How can a binder grip a site that mixes nonpolar patches with charged side chains? Burying hydrocarbon is favorable, but a polar group that loses its water needs a new partner. The target here is a bacterial transcriptional repressor, possibly a single domain of it, and the binder is a 77-residue helical miniprotein. All structures and effects below come from a structural model and, though likely, are unverified by experiment.

Target: MKRKTQQRQAIQSVLGKAMGPLTIPEIHREALRYSPGLGIATVYRTVRDMLEQCAILQIGIPGEIPRYEDAHRSHHHFFQCRVCSRVFEVHECPTDLHRLVPEGFELEDHEVFLFGRCKDCRGVPADMHPAKPAETIDM

Starting binder: MSRDERLAERLARALERLIEADPALARDPRLRRRLYRIQGRLMERLIERFGGEENDDFLDEQHRRFERVMRRAAARQ

In silico complex, binder last:
Amino acid sequence: MKRKTQQRQAIQSVLGKAMGPLTIPEIHREALRYSPGLGIATVYRTVRDMLEQCAILQIGIPGEIPRYEDAHRSHHHFFQCRVCSRVFEVHECPTDLHRLVPEGFELEDHEVFLFGRCKDCRGVPADMHPAKPAETIDM
Amino acid sequence: MSRDERLAERLARALERLIEADPALARDPRLRRRLYRIQGRLMERLIERFGGEENDDFLDEQHRRFERVMRRAAARQ
């Protein structure tokens, strides 16, 4: 009981401090700093339990394995680095999205997915050719 | 070990051998991301089928083997 509480707290802390939604391997890697010896199977199980309890949200980015974030971070704007595949939350919201809405339509919600190179990867040469849509197939 | 566990073990070993034969896979950021994605999908399917705590040692070992291979390959010249 005490050990499982520490493991859950480690995972919660990792998600609370993250710059954006994380995959299970990313959560596990960071959580080892708080809970040495933590197994990845425990991370999978704990994340499943946290989803069922609505403590975290599952984020689906096209062509990517599932990512997770703290439920209190209810943001729908993400930036994915094409080089390192990390996903970052975008905290700023476009202020004029209503201008895209046709006359007589009511905007209820939106999601924004941005793609490019993060700060760490901005100087890294792209493939000799731009990424093609076929390379984003779900695997 | 069940038939499904033996199959999962063989697939994990095949991935490990591929990376060991070509360390550049672990150094190229693009290929590295693809390898982690493949491993992640494998782990998700294994957890779906073998998610009880009695299978934790098997599941953790599959992940540790992958991580060791990735670290070793990334350290090579």

Replacements are always in the binder. Each mutant is built on the running best, initially the starting binder, and compared with it.

Binder E67, in helix 4, has no lasting contact with the target. What does E67A do?

Result: Predicted binding is about the same, and the running best stands. The binder shifts, but alanine also finds no partner, so this charge seems dispensable.

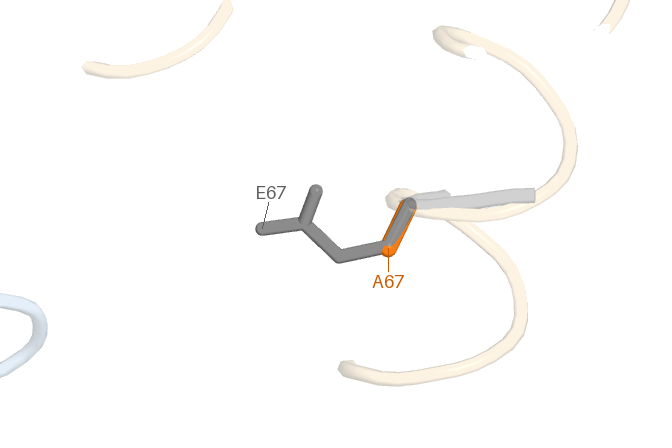
E67A, with the old binder overlaid on the new pose, the old side chain gray, the new one orange, and no target residue (blue in other close-ups) near enough to draw. Dashes in these pictures mark polar contacts in a single prediction; the discussion ignores those that don't recur across predictions.

Binder R41, in helix 3, has no steady partner, while L59, in helix 4, rests against target A41. What follows from R41N with L59A?

Result: Predicted affinity hardly moves, and neither is kept. Binder N41 stays unengaged and A59 only grazes target A41. In the shifted pose, binder D56 also meets that alanine, perhaps compensating.

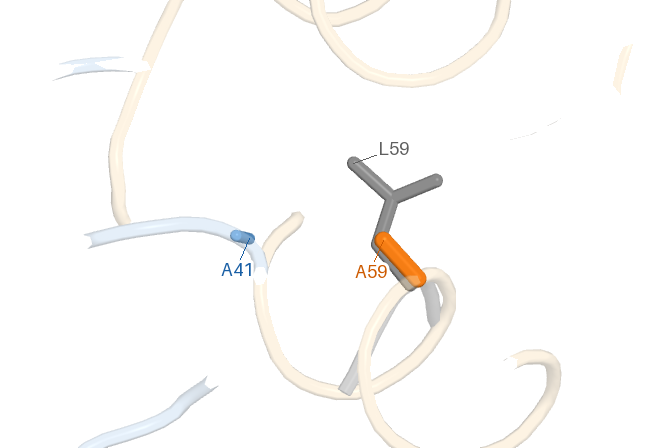
L59A beside target A41.

Binder D56, in helix 4, forms a salt bridge with target R45. How does D56E, one methylene longer, fare?

Result: It is predicted to bind worse and is dropped. The model cannot place the binder reliably. Since the charge is unchanged, side-chain length may matter.

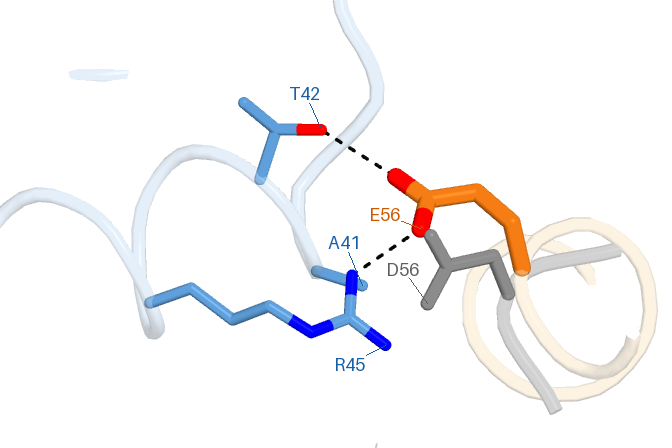
D56E with target A41, T42 and R45.

Binder E44, in helix 3, lies against target Y44. What happens when E44R reverses its charge?

Result: The modelled interface is no better or worse, so glutamate stays. Arginine also lies against the tyrosine, and binder E53 settles against target K4 as the pose moves. The sign of the charge appears unimportant at binder position 44.

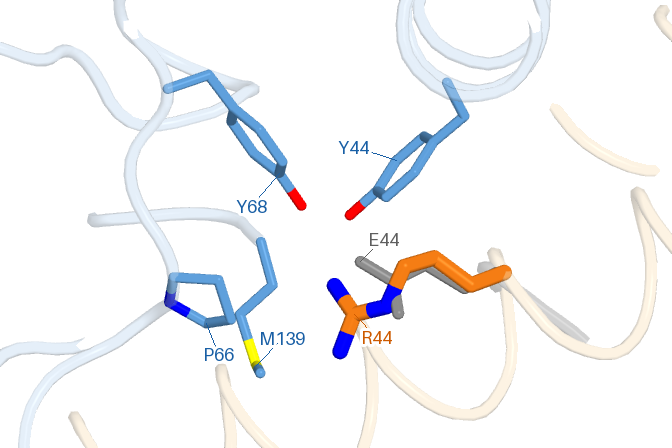
E44R, with the old binder overlaid on the new pose, near target Y44, P66, Y68 and M139.

Binder H63, in helix 4, touches target I40. What is the effect of H63I?

Result: Predicted binding is weaker, with no dependable pose, and histidine remains. Hydrophobicity alone seems insufficient, and a branched side chain may fit less well than a flat ring.

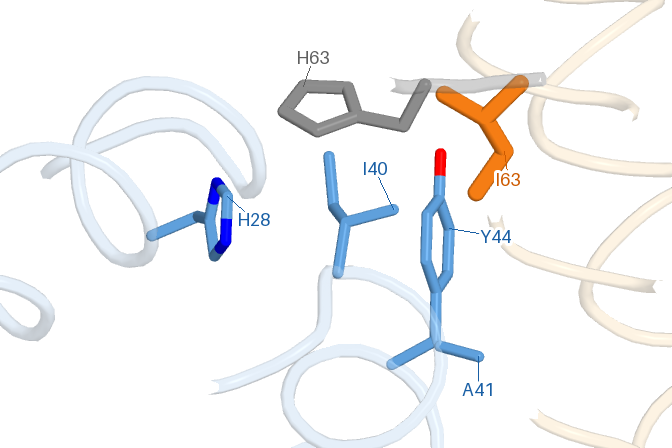
H63I with target H28, I40, A41 and Y44.

Binder D56 pairs with target R45, and binder L59 covers target A41. How do D56S and L59F do together?

Result: The pair is predicted to impair binding and is discarded. The pose is uncertain. Serine cannot form a salt bridge and phenylalanine adds bulk, so either could be responsible.

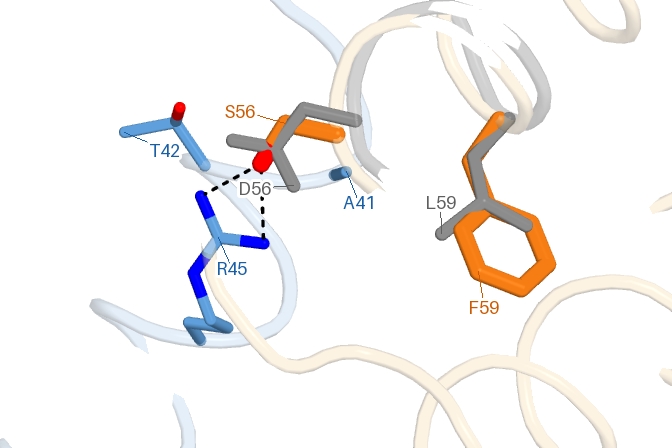
D56S and L59F with target A41, T42 and R45.

Binder E44 still leans on target Y44. What does E44W do?

Result: Predicted affinity increases, and this mutant becomes the running best. With a shift in pose, tryptophan reaches target V47 and R48 as well as Y44. Its broad ring probably buries nonpolar surface that neither glutamate nor arginine covers well.

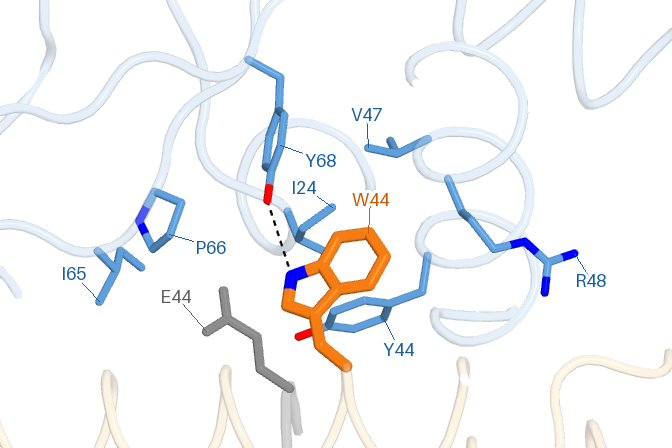
E44W among target I24, Y44, V47, R48, I65, P66 and Y68.

Binder D60, in helix 4, sits against target G39 and hydrogen-bonds to the backbone of target I40 and A41. What comes of D60Q?

Result: The modelled interface deteriorates sharply, so aspartate stays. Glutamine keeps the G39 contact and the bond to I40 but loses the bond to A41. Backbone NH groups near the start of a helix often favor a compact carboxylate, which a longer, neutral amide probably imitates poorly.

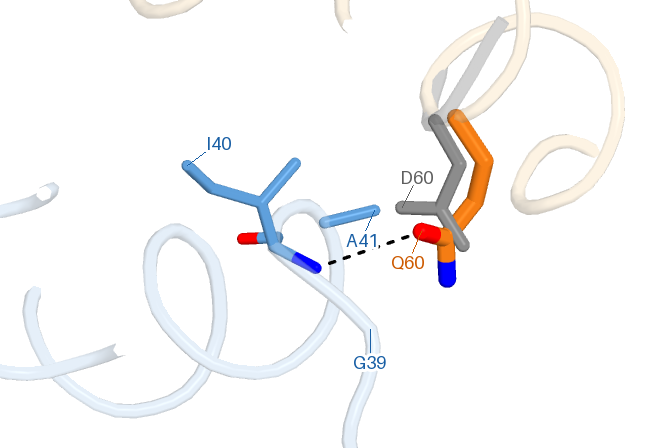
D60Q with target G39, I40 and A41.

Binder I47, in helix 3, contacts target A41 and Y44. How does its isomer fare in I47L?

Result: Predicted binding is essentially unchanged, and isoleucine is retained. The pose adjusts, and leucine keeps target Y44 while trading A41 for R45 and R48. Either aliphatic shape seems acceptable.

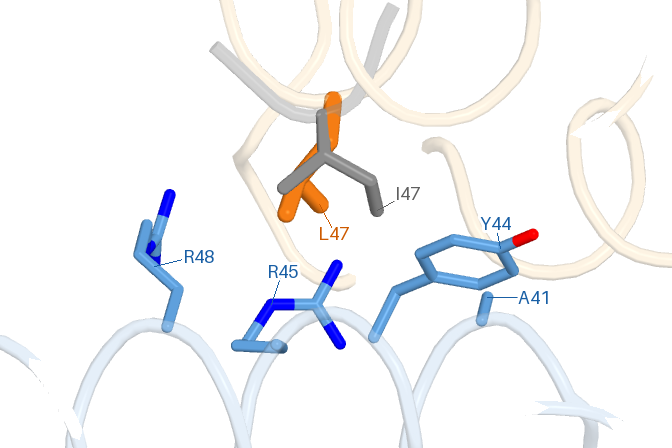
I47L with target A41, Y44, R45 and R48.

In the running best, binder R30 in helix 3 has no steady partner, while W44 touches target Y44, V47 and R48. What about R30E with W44E?

Result: This mutant is predicted to bind worse and is set aside. Binder E30 is unengaged, and in the shifted pose E44 meets target Y44 and P66 but not V47 or R48. Losing tryptophan is the likely cause, given its earlier effect alone.

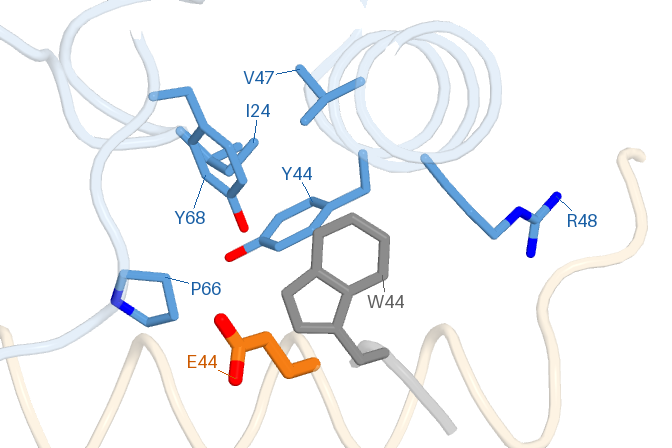
W44E with target I24, Y44, V47, R48, P66 and Y68.

Binder R32, in helix 3, lacks a stable contact, and D56 bridges to target R45. What do R32L and D56E do?

Result: Predicted affinity decreases, and both are dropped. Binder L32 finds no partner. E56 lies along target R45, keeps the salt bridge and adds a hydrogen bond to target T42, so the contacts do not explain the decline. The pose shifts, and the earlier D56E result casts suspicion on the extra length.

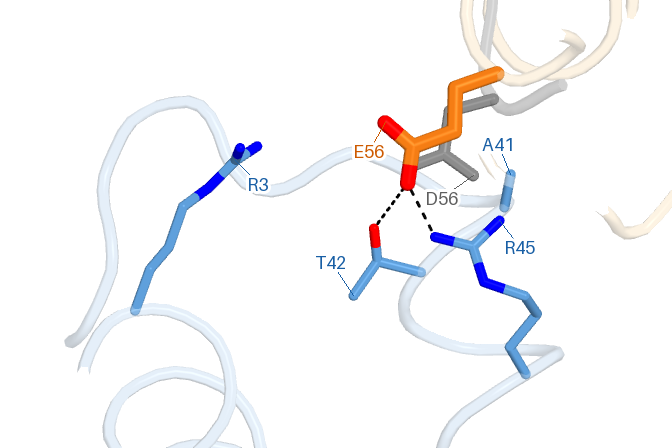
D56E with target R3, A41, T42 and R45.

Binder R30 has no regular contact, and H63 touches target I40. How does R30Y with H63K fare?

Result: Predicted binding is weaker, leaving the running best in place. The binder moves, with Y30 reaching target H129 and K63 still meeting target I40. A flexible, charged lysine may suit that nonpolar neighbor poorly, but the replacements cannot be separated.

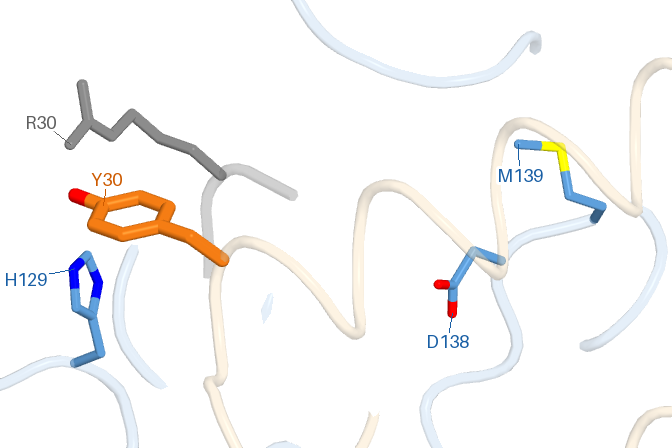
R30Y near target H129, D138 and M139.

Binder P29, in helix 3, only brushes target E135, and L59 rests on target A41. What follows from P29R with L59V?

Result: Predicted affinity stays level, so neither is adopted. Binder R29 skims target R82, V59 keeps the A41 contact, and binder I47 gains target R45 as the pose shifts. Valine seems large enough for this spot.

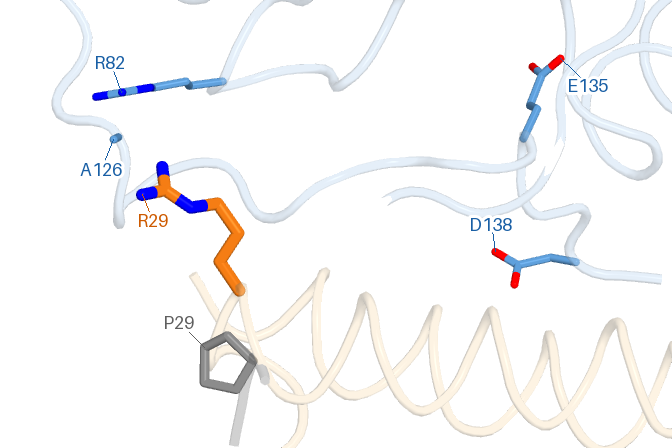
P29R near target R82, A126, E135 and D138.

Binder R33, in helix 3, hydrogen-bonds to the backbone of target G63, and L59 contacts target A41. What about R33T with L59V?

Result: The modelled interface improves, and both enter the running best. Threonine gives up the hydrogen bond and nestles against target E64, while valine stays on A41. The previous mutant hints that threonine contributes, perhaps by fitting closer to this loop, but neither replacement is tested alone.

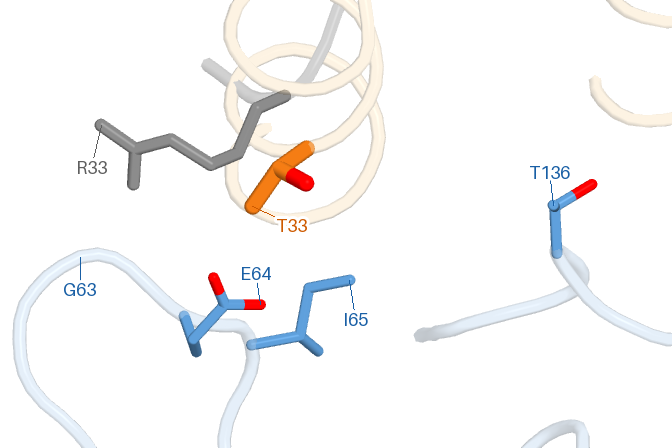
R33T with target G63, E64, I65 and T136.

Neither binder Q39, in helix 3, nor F66, in helix 4, steadily touches the target. What do Q39E and F66K do?

Result: The mutant is predicted to bind far worse and is discarded. Neither new residue engages the target. Binder E53 gains a salt bridge to target R45, while binder R37 loses target E64. These contacts hardly explain so large a drop, and the new charges may instead disturb the binder's own helix packing.

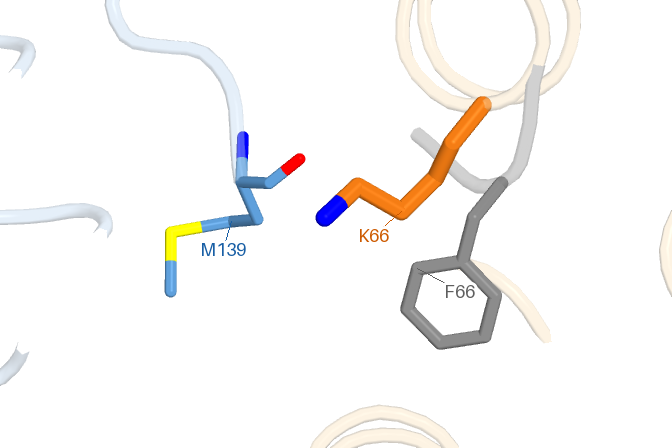
F66K near target M139.

Binder V59 sits against target A41. What is the effect of V59F?

Result: Predicted binding is much weaker, so valine stays. Phenylalanine still touches A41, and the backbone of binder G51 gains a hydrogen bond to target R45, but binder W44 loses target I24. The ring is probably too bulky for this close approach, consistent with the earlier mutant containing L59F.

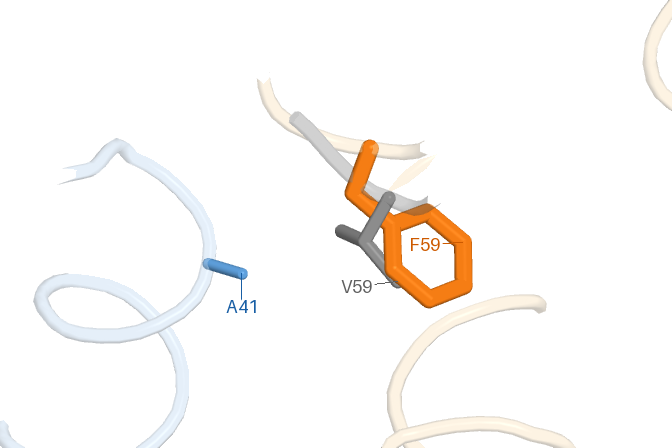
V59F beside target A41.

Binder L11, in helix 1, makes no steady target contact, and H63 touches target I40. How do L11I and H63W fare?

Result: They are predicted to improve binding, and both join the running best. Binder I11 remains unengaged, while W63 spans target P25 and I40. A larger flat ring plausibly covers this patch better than histidine, isoleucine or lysine, although L11I may contribute indirectly.

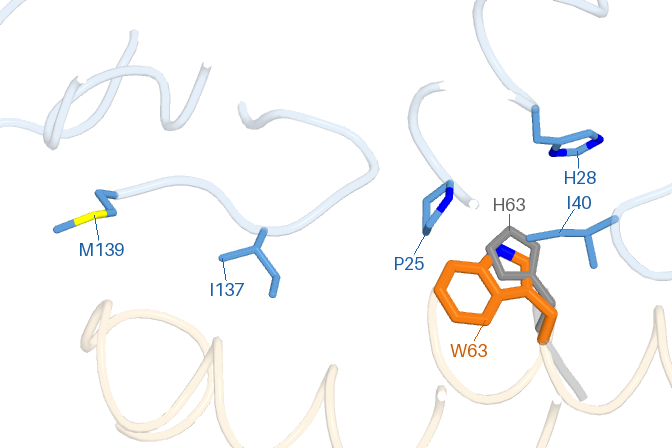
H63W with target P25, H28, I40, I137 and M139.

The best design overall carries L11I, R33T, E44W, L59V and H63W. It is predicted to bind far better than the start, and its modelled interface is confident.

Final binder: MSRDERLAERIARALERLIEADPALARDPRLRTRLYRIQGRLMWRLIERFGGEENDDFVDEQWRRFERVMRRAAARQ

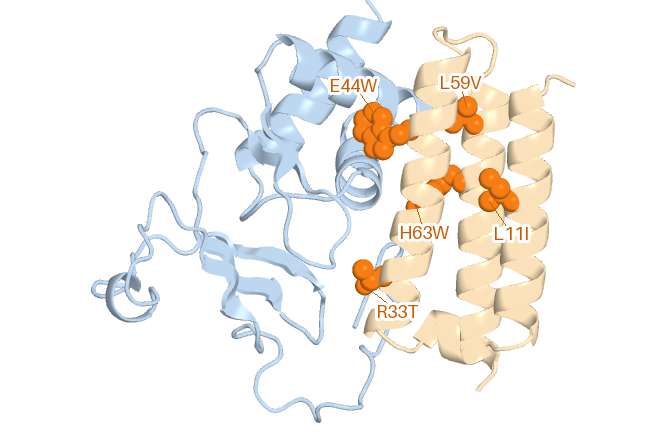
The final complex, with the target pale blue, the binder pale orange and side chains that differ from the start as orange spheres.

What, then, does this target want? The predictions favor tryptophan at binder position 44, over target I24, Y44, V47 and R48, and probably at 63, over target P25 and I40. They favor short carboxylates at binder 56, for target R45, and at 60, for the backbone of target I40 and A41. Modest aliphatic side chains suit binder 47, beside target Y44, and 59, against target A41. Threonine at binder 33 fits beside target E64, with binder Y36 and R37 against target I65 and binder E53 paired with target K4.

The predictions disfavor lengthening either aspartate, phenylalanine at binder 59, and isoleucine or possibly lysine at 63. They also disfavor charging binder 39 and 66 together, even though neither steadily touches the target.